Side-chain swaps in a minibinder designed against a bacterial glyoxalase

The target was a bacterial glyoxalase, possibly a single domain of the protein. Its binding site combined a glutamate-rich helix with neighbouring strands, loops and the end of another helix.

Target sequence: MEGEIVMTRGIDHIGMTVPSIEEATAFFQEAFGAEVSYDVQRPEQEPMAGDEVEKQLGLPEGTSIIHMRLLRIGDGPTFELFELGTEPDKEPLRISDIGIHHFAFYVDNIEQASERFEAAGGSLLSPPHSLDDEEDGPHNAGVYGKTPWGSLVELIKYPDGVDYPKGSEAPRWTPPKN

The starting binder, a 71-residue design with three helices: SPDVDSVSTPEAVRELLEQLMEEFAAVKGDIQGSAEVAALMFRAIFNLPDPEVQAEFRKELREEIREAYRQ

Predicted starting complex, target first:
Amino acid sequence: MEGEIVMTRGIDHIGMTVPSIEEATAFFQEAFGAEVSYDVQRPEQEPMAGDEVEKQLGLPEGTSIIHMRLLRIGDGPTFELFELGTEPDKEPLRISDIGIHHFAFYVDNIEQASERFEAAGGSLLSPPHSLDDEEDGPHNAGVYGKTPWGSLVELIKYPDGVDYPKGSEAPRWTPPKN
Amino acid sequence: SPDVDSVSTPEAVRELLEQLMEEFAAVKGDIQGSAEVAALMFRAIFNLPDPEVQAEFRKELREEIREAYRQ
């Protein structure tokens, strides 16, 4: 077989620090039909803390992790939620900050997903709107919103596909069909 | 489970949250059961009409959940 050997098969999971895993679980279940897979750190256990944990995870000095939970949302990768012993005093990242500032959820019905998002306690920043340039299409749409604790998320659909420029050989991931 | 959609004043929601917190504490070792009770508590807060009051209730509930796990 001619071609390159693929050594990385994709994103396995996404880490997200939240102020309360119970709150985040409730929100993701109501908004997106998330399901709890398991916890890897329970609040009943001794917190993950100390110099070795700080070094292994790159944590600021004195940081502890008291609860970790894995959620499944549709056909996407696992969300790995972290709750710290002391609620962080920094706000969630903005698009203007360096780092991972949002995640997008592909939805089949963006109007219904928008209503569900708000009914779950989220806040949309605008009504759903058209996409631009290569993502433009009469039925393609997106919208940004915030979780109840202020994290940025995006809802998106592109049933009209993407108009890839000439020479593009890496099509974007799309959710599997039912 | 209690009808969380039937209350909408801060006083009524606080009384409901006290009842649900006792349920949460009783099932906190059961991942699914505790997640279900917590969902009811946060849904009850969402029924409050004032977003600033909602935010205050959510902040308090987060700390109460942390305290329940410390017991």
């Amino acid at each position: 077989m001619e071609g390159e050997i693929v050594m990385t098969r994709g994103i396995d999971h996404i880490g997200m620090t939240v102020p309360s895993i119970e709150e985040a679980t409730a929100f993701f279940q109501e908004a997106f039909g998330a399901e709890v897979s398991y916890d890897v750190q329970r609040p009943e256990q001794e917190p993950m803390a100390g110099d070795e944990v700080e070094k292994q995870l790159g944590l600021p000095e004195g940081t502890s992790i008291i609860h970790m939970r894995l959620l499944r949302i549709g056909d996407g990768p696992t969300f790995e939620l972290f709750e710290l012993g002391t609620e962080p005093d920094k706000e969630p990242l903005r698009i203007s900050d360096i780092g991972i500032h949002h995640f997008a959820f592909y939805v089949d019905n963006i109007e219904q997903a928008s209503e569900r998002f708000e009914a779950a306690g989220g806040s949309l920043l605008s009504p759903p709107h058209s996409l631009d340039d290569e993502e433009d299409g009469p039925h393609n749409a997106g919208v940004y919103g915030k979780t109840p604790w202020g994290s940025l998320v995006e809802l998106i659909k592109y049933p009209d596909g993407v108009d890839y420029p000439k020479g593009s050989e890496a099509p974007r991931w799309t959710p599997p069909k039912n | 489970s209690p009808d969380v959609d039937s209350v909408s004043t801060p006083e009524a929601v606080r009384e409901l949250l006290e009842q649900l917190m006792e349920e949460f504490a009783a099932v906190k070792g059961d991942i699914q059961g505790s997640a279900e009770v917590a969902a009811l508590m946060f849904r009850a807060i969402f029924n409050l009409p004032d977003p600033e009051v909602q935010a205050e209730f959510r902040k308090e509930l987060r700390e109460e959940i942390r305290e329940a796990y410390r017991q």

All structures and binding outcomes were computed, and none was checked by experiment. Each trial was compared with the baseline, the best design up to that point, and all swaps were made in the binder.

In trial 1, threonine in place of Ala35 tightened the binder's predicted hold on the target. The alanine, in helix 2, had only grazed target Glu22, Thr25 and Arg69, whereas threonine rested against Thr25. The slightly larger side chain probably filled a small gap, and the swap entered the baseline.

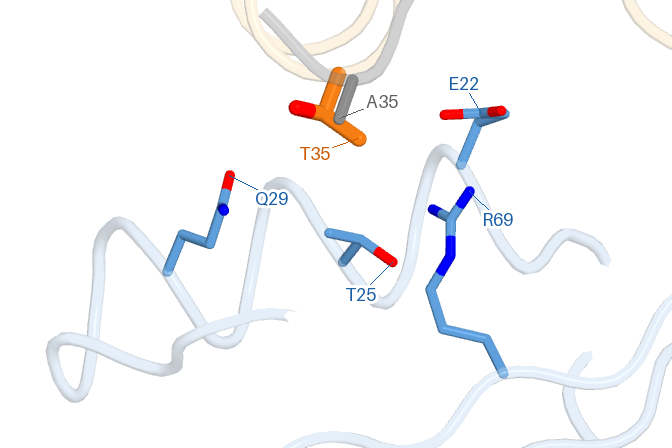
Threonine (orange) in place of Ala35 (gray), with target Glu22, Thr25, Gln29 and Arg69 in blue. These views use one predicted model apiece and draw its polar contacts as dashes; only those that persist from model to model count as bonds in the text.

With tyrosine in place of Thr35, lysine in place of both Phe46 and Arg62, and asparagine in place of Ile65, the modelled interface in trial 2 was far less stable. The binder could not be placed reliably. The old residues had met target Thr25, Ala119, Glu23 and Glu22, respectively, so the changes spanned much of the site and none could be blamed alone.

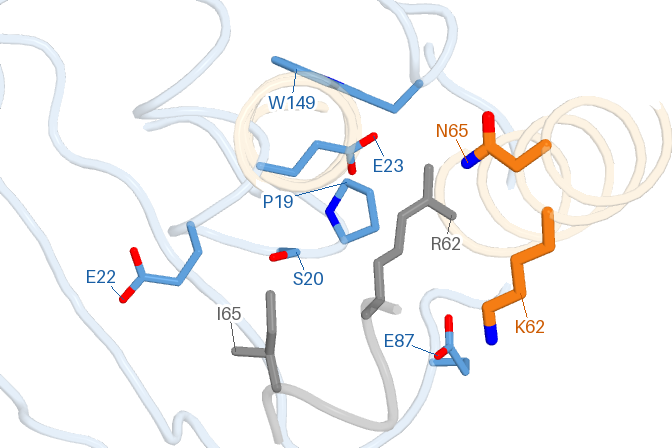
Lysine in place of Arg62 and asparagine in place of Ile65, overlaid on the earlier pose near target Pro19, Ser20, Glu22 and Glu23.

Trial 3 put alanine in place of Phe24: predicted binding deteriorated sharply. The helix 1 ring had lain against target Glu22, while alanine made no lasting contact, presumably for lack of reach. Binder Ala39 also lost touch with target Ala26, and binder Tyr69 traded packing against target Glu44 for Glu22.

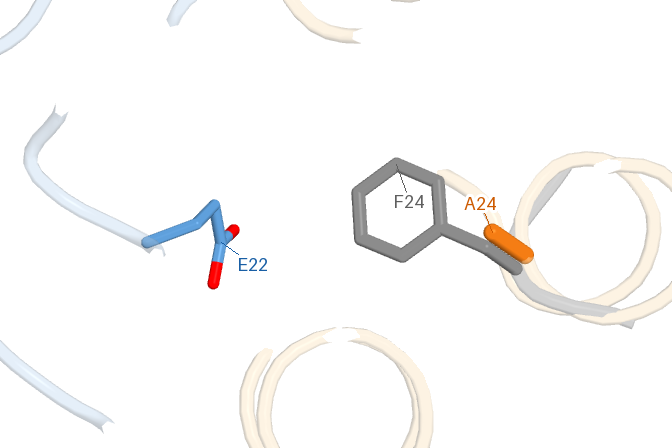
Alanine in place of Phe24, beside target Glu22.

Given leucine in place of Phe24 in trial 4, binding was expected to diminish. Leucine also failed to stay in contact with target Glu22, though it cost less than alanine. Hydrophobic bulk seemed to substitute only partly for the ring.

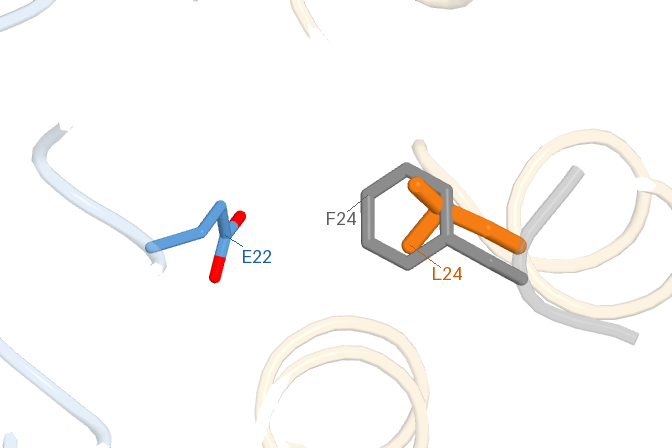
Leucine in place of Phe24, beside target Glu22.

In trial 5, tyrosine in place of Phe24, leucine in place of Ile31, lysine in place of Arg58 and phenylalanine in place of Tyr69 were together predicted to disfavor binding. Binder Tyr24 gained a hydrogen bond to target Glu22, but position 69 lost its own. Binder Leu31 no longer reached target Asp39, and Lys58 kept the salt bridge to target Glu23 without the packing against Pro148. Small losses may have accumulated across these conservative swaps.

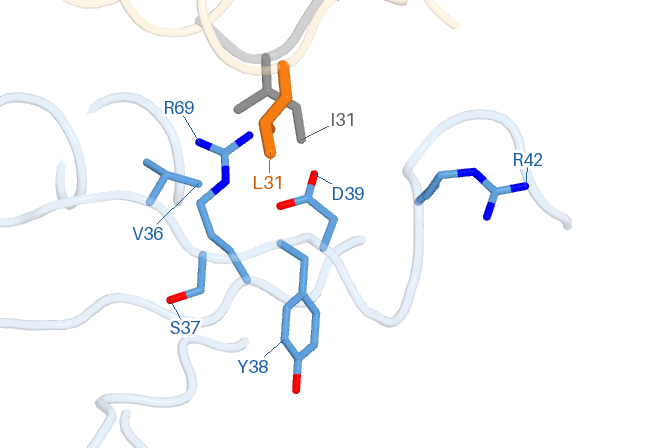
Leucine in place of Ile31, near target Val36, Asp39 and Arg42.

In trial 6, methionine in place of Phe24, lysine in place of Phe42, tyrosine in place of Arg58 and glutamate in place of Arg62 left the predicted hold much looser. No dependable pose emerged. Binder Phe42 had leaned on target Glu23 and both arginines had paired with it, so losing those contacts and adding a negative charge nearby may have contributed.

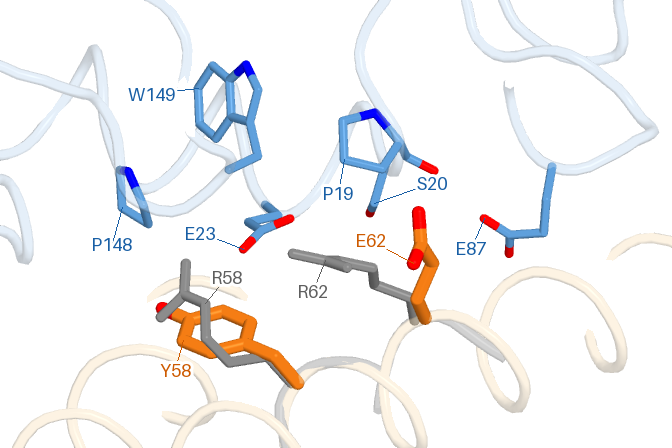
Glutamate in place of Arg62 and tyrosine in place of Arg58, overlaid on the earlier pose near target Glu23, Glu87 and Pro148.

With arginine in place of Phe46, the modelled interface in trial 7 was more stable. The helix 2 phenylalanine had rested on target Ala119 and Gly121. Arginine lay against target Ala120, formed a salt bridge with Glu30 and hydrogen-bonded to the backbone of Ala119 and Ala120. These polar interactions, unavailable to phenylalanine, apparently outweighed the lost packing of binder Ala39 against target Ala26. Arg46 joined Thr35 in the baseline.

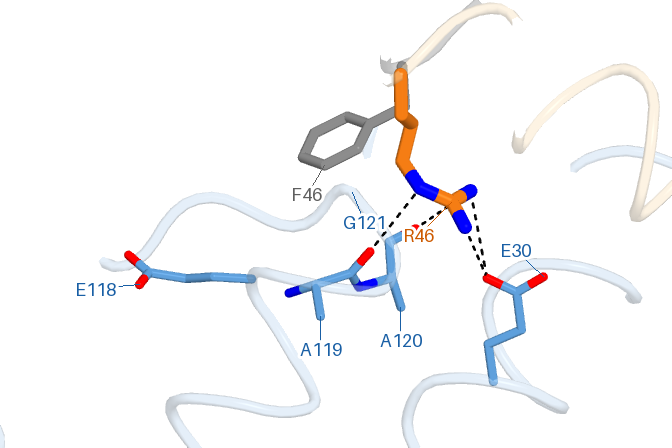
Arginine in place of Phe46, with target Glu30, Ala119, Ala120 and Gly121.

Trial 8 put leucine in place of Ala39, asparagine in place of Arg58, glutamine in place of Arg62 and alanine in place of Arg66: predicted binding fell steeply. The binder's placement became uncertain. The helix 3 arginines had paired with target Glu23, Glu83 and Glu87, making lost charge complementarity a likely cause, although no swap was isolated.

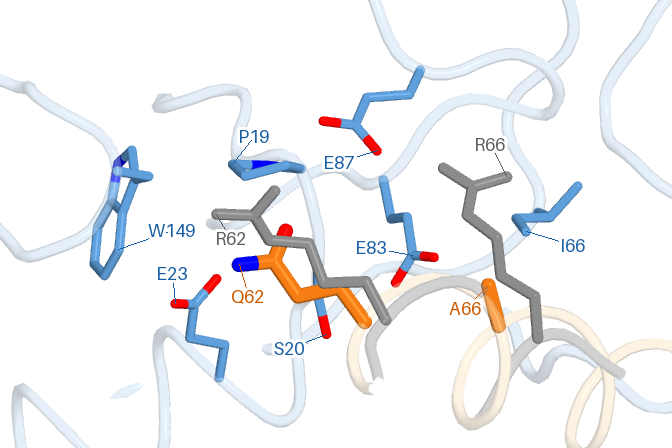
Glutamine in place of Arg62 and alanine in place of Arg66, overlaid on the earlier pose near target Glu23, Glu83 and Glu87.

Given glutamine in place of Arg58 in trial 9, weaker binding was expected. The salt bridge to target Glu23 disappeared, and glutamine merely brushed Glu23 and Pro148. Polarity without arginine's charge and length appeared insufficient.

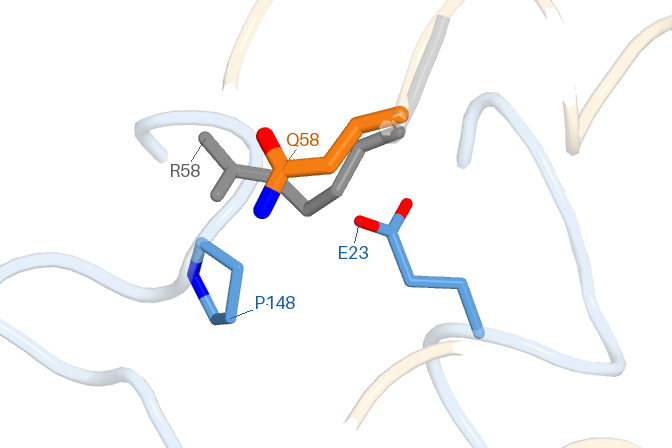
Glutamine in place of Arg58, with target Glu23 and Pro148.

In trial 10, leucine in place of both Ile31 and Arg66, valine in place of Ile65 and phenylalanine in place of Tyr69 strongly disfavored predicted binding. No trustworthy complex was obtained. Binder Arg66 had bonded to target Glu83 and nearby backbone, and Tyr69 to target Glu22. Their nonpolar replacements could not supply those bonds, which may explain part of the combined loss.

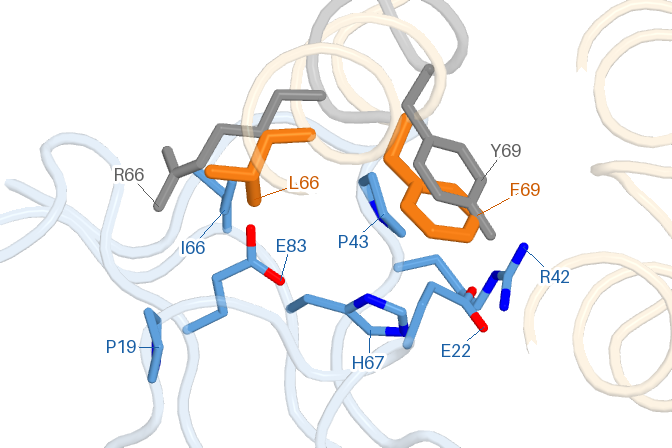
Leucine in place of Arg66 and phenylalanine in place of Tyr69, overlaid on the earlier pose near target Glu22, Pro43 and Glu83.

In trial 11, leucine in place of Glu18 left the predicted hold about as it was. Neither side chain at this helix 1 position steadily engaged the target, which probably explained the indifference. The baseline kept Glu18.

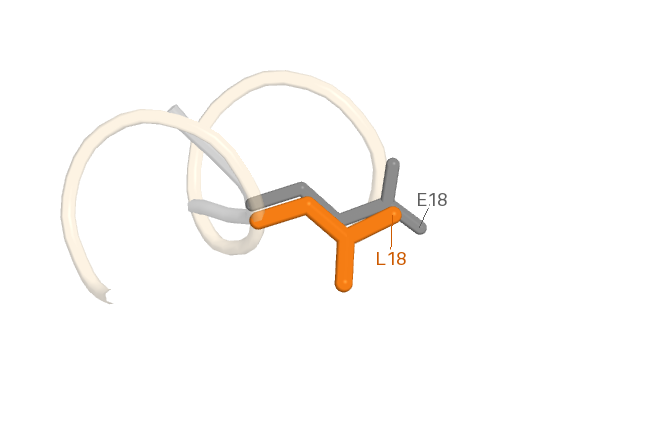
Leucine in place of Glu18, with no target residue near enough to be drawn.

With lysine in place of Arg46, the modelled interface in trial 12 was less stable. Lysine bonded to the backbone of target Ala119 and lay against Ala120 and Gly121, but lacked the Glu30 salt bridge and the Ala120 hydrogen bond. Binder Thr35 also lost its packing against target Thr25. Arginine's broad guanidinium group seemed able to span partners that lysine's amine could not.

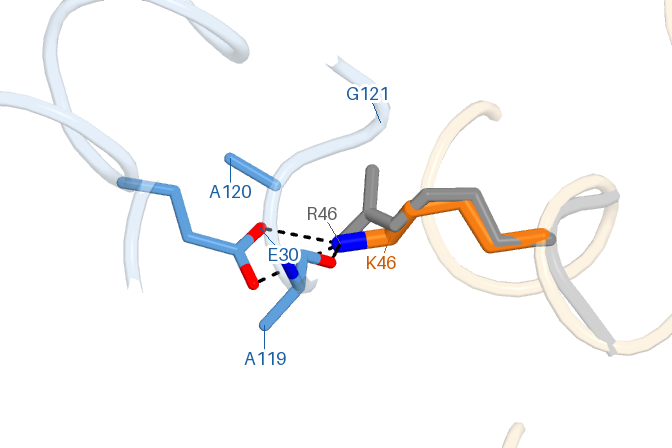
Lysine in place of Arg46, with target Glu30, Ala119, Ala120 and Gly121.

Trial 13 put tryptophan in place of Arg58: predicted binding deteriorated greatly. Tryptophan covered target Pro19, Ser20 and Glu23 and hydrogen-bonded to Glu23, but the salt bridge was gone, and binder Arg46 and Arg66 lost some backbone bonding. Extra packing apparently did not compensate for the missing charge.

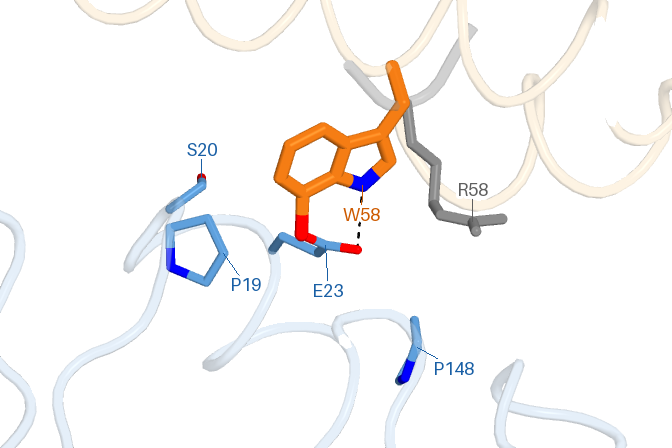
Tryptophan in place of Arg58, with target Pro19, Ser20, Glu23 and Pro148.

Given proline in place of Ser34 in trial 14, binding was expected to be much diminished. Both residues only skimmed target Glu22. Binder Thr35 gained hydrogen bonds to target Glu22 and Arg69, but binder Phe24 came away from Glu22 and the Lys28 backbone lost its bond to target Arg42. Proline, which is rigid and lacks an amide hydrogen, may have distorted helix 2 and the preceding loop.

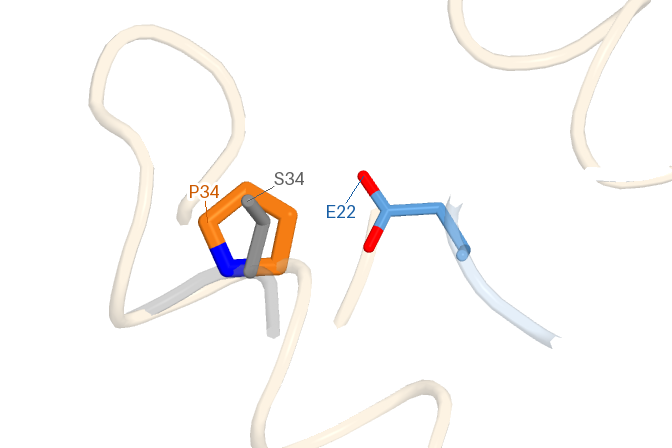
Proline in place of Ser34, beside target Glu22.

In trial 15, tyrosine in place of Ile31 was predicted to disfavor binding. Tyrosine kept the packing against target Val36 and Asp39, reached Arg42 and bonded to the Asp39 backbone. These local gains did not explain the outcome, although elsewhere binder Arg66 lost its packing against target Glu83 and its bond to Gly85.

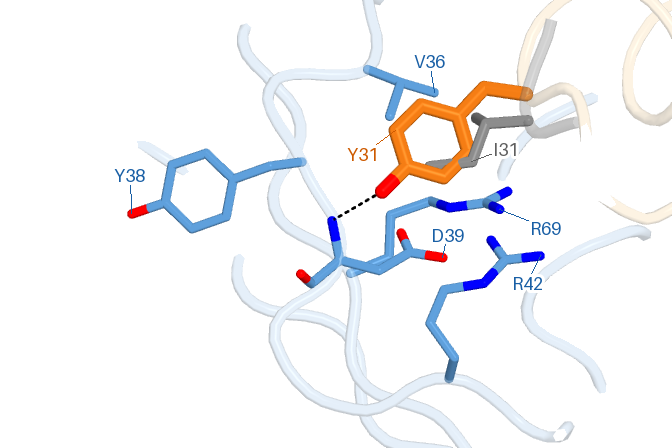
Tyrosine in place of Ile31, with target Val36, Asp39 and Arg42.

In trial 16, arginine in place of Thr35 left the predicted hold far looser. Threonine had fitted against target Thr25, whereas the variant had no reliable pose. A long cationic side chain may have been crowded there or repelled by target Arg69.

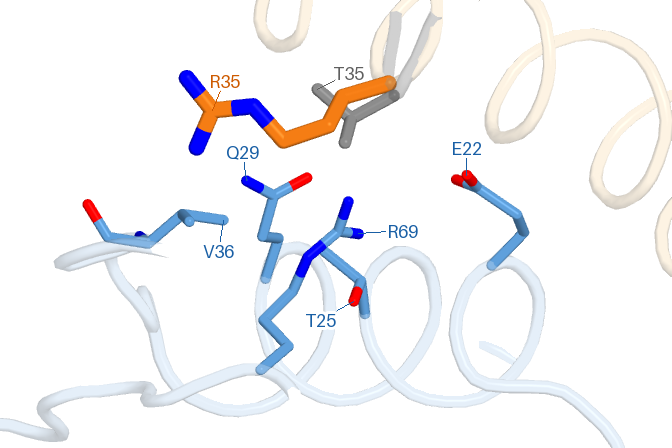
Arginine in place of Thr35, overlaid on the earlier pose near target Glu22, Thr25 and Arg69.

With alanine in place of Arg46, the modelled interface in trial 17 was much less stable. The position's links to target Glu30, Ala119 and Ala120 vanished and the binder shifted. Binder Lys28 and Arg62 lost their bonds to target Arg42 and Glu87, respectively, suggesting that Arg46 helped set the overall orientation.

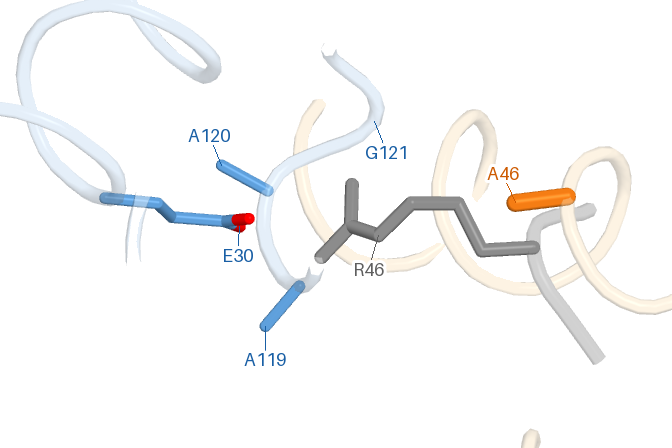
Alanine in place of Arg46, with target Glu30, Ala119, Ala120 and Gly121.

Trial 18 put leucine in place of Met21, isoleucine in place of Ala39, tyrosine in place of Arg62 and glutamine in place of Glu64: predicted binding improved. Isoleucine settled against target Ala26 and Glu30, which alanine had hardly reached, and binder Arg43 gained a salt bridge to Glu30. Tyrosine gave up the salt bridges to target Glu23 and Glu87, but stayed against Pro19 and Ser20 while packing against and hydrogen-bonding to Glu23. Positions 21 and 64 had no steady target contact before or after. Closer packing may have helped, but no single swap could be credited, and all four were kept.

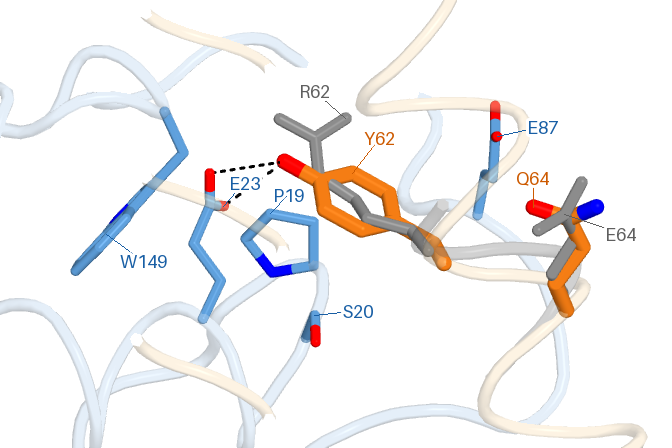
Tyrosine in place of Arg62 and glutamine in place of Glu64, with target Pro19, Ser20, Glu23 and Glu87.

The best design thus carried Leu21, Thr35, Ile39, Arg46, Tyr62 and Gln64, and was predicted to bind far better than the starting binder.

Final sequence: SPDVDSVSTPEAVRELLEQLLEEFAAVKGDIQGSTEVAILMFRAIRNLPDPEVQAEFRKELYEQIREAYRQ

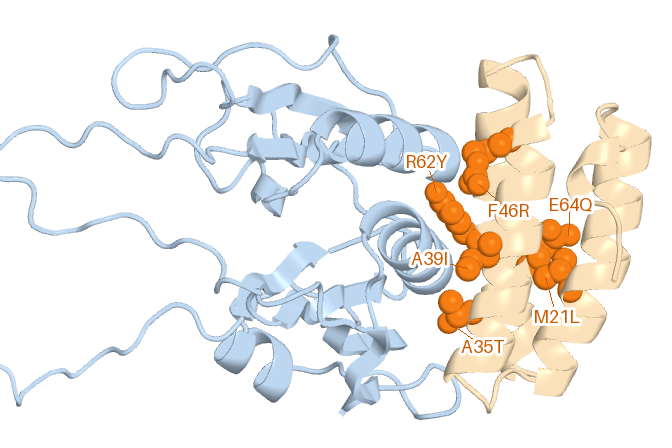
The final complex, with the target pale blue, the binder pale orange and side chains that differ from the start as orange spheres.

Overall, the predictions favored a binder that packed closely along the target's acidic helix and met its glutamates with well-placed arginines. Single swaps supported arginine at binder position 46, linking target Glu30 to the Ala119 and Ala120 backbone, and at 58, pairing with target Glu23. They also favored phenylalanine at 24, isoleucine at 31 and a compact threonine at 35, against target Glu22, Val36 and Thr25, respectively. Support for binder Ile39 and Tyr62, and for keeping Phe42, Ile65, Arg66 and Tyr69, came only from contacts and grouped swaps. The predictions disfavored smaller aliphatic residues at 24, tyrosine at 31, proline at 34, a long charged side chain at 35, neutral replacements at 46 or 58, and even lysine at 46.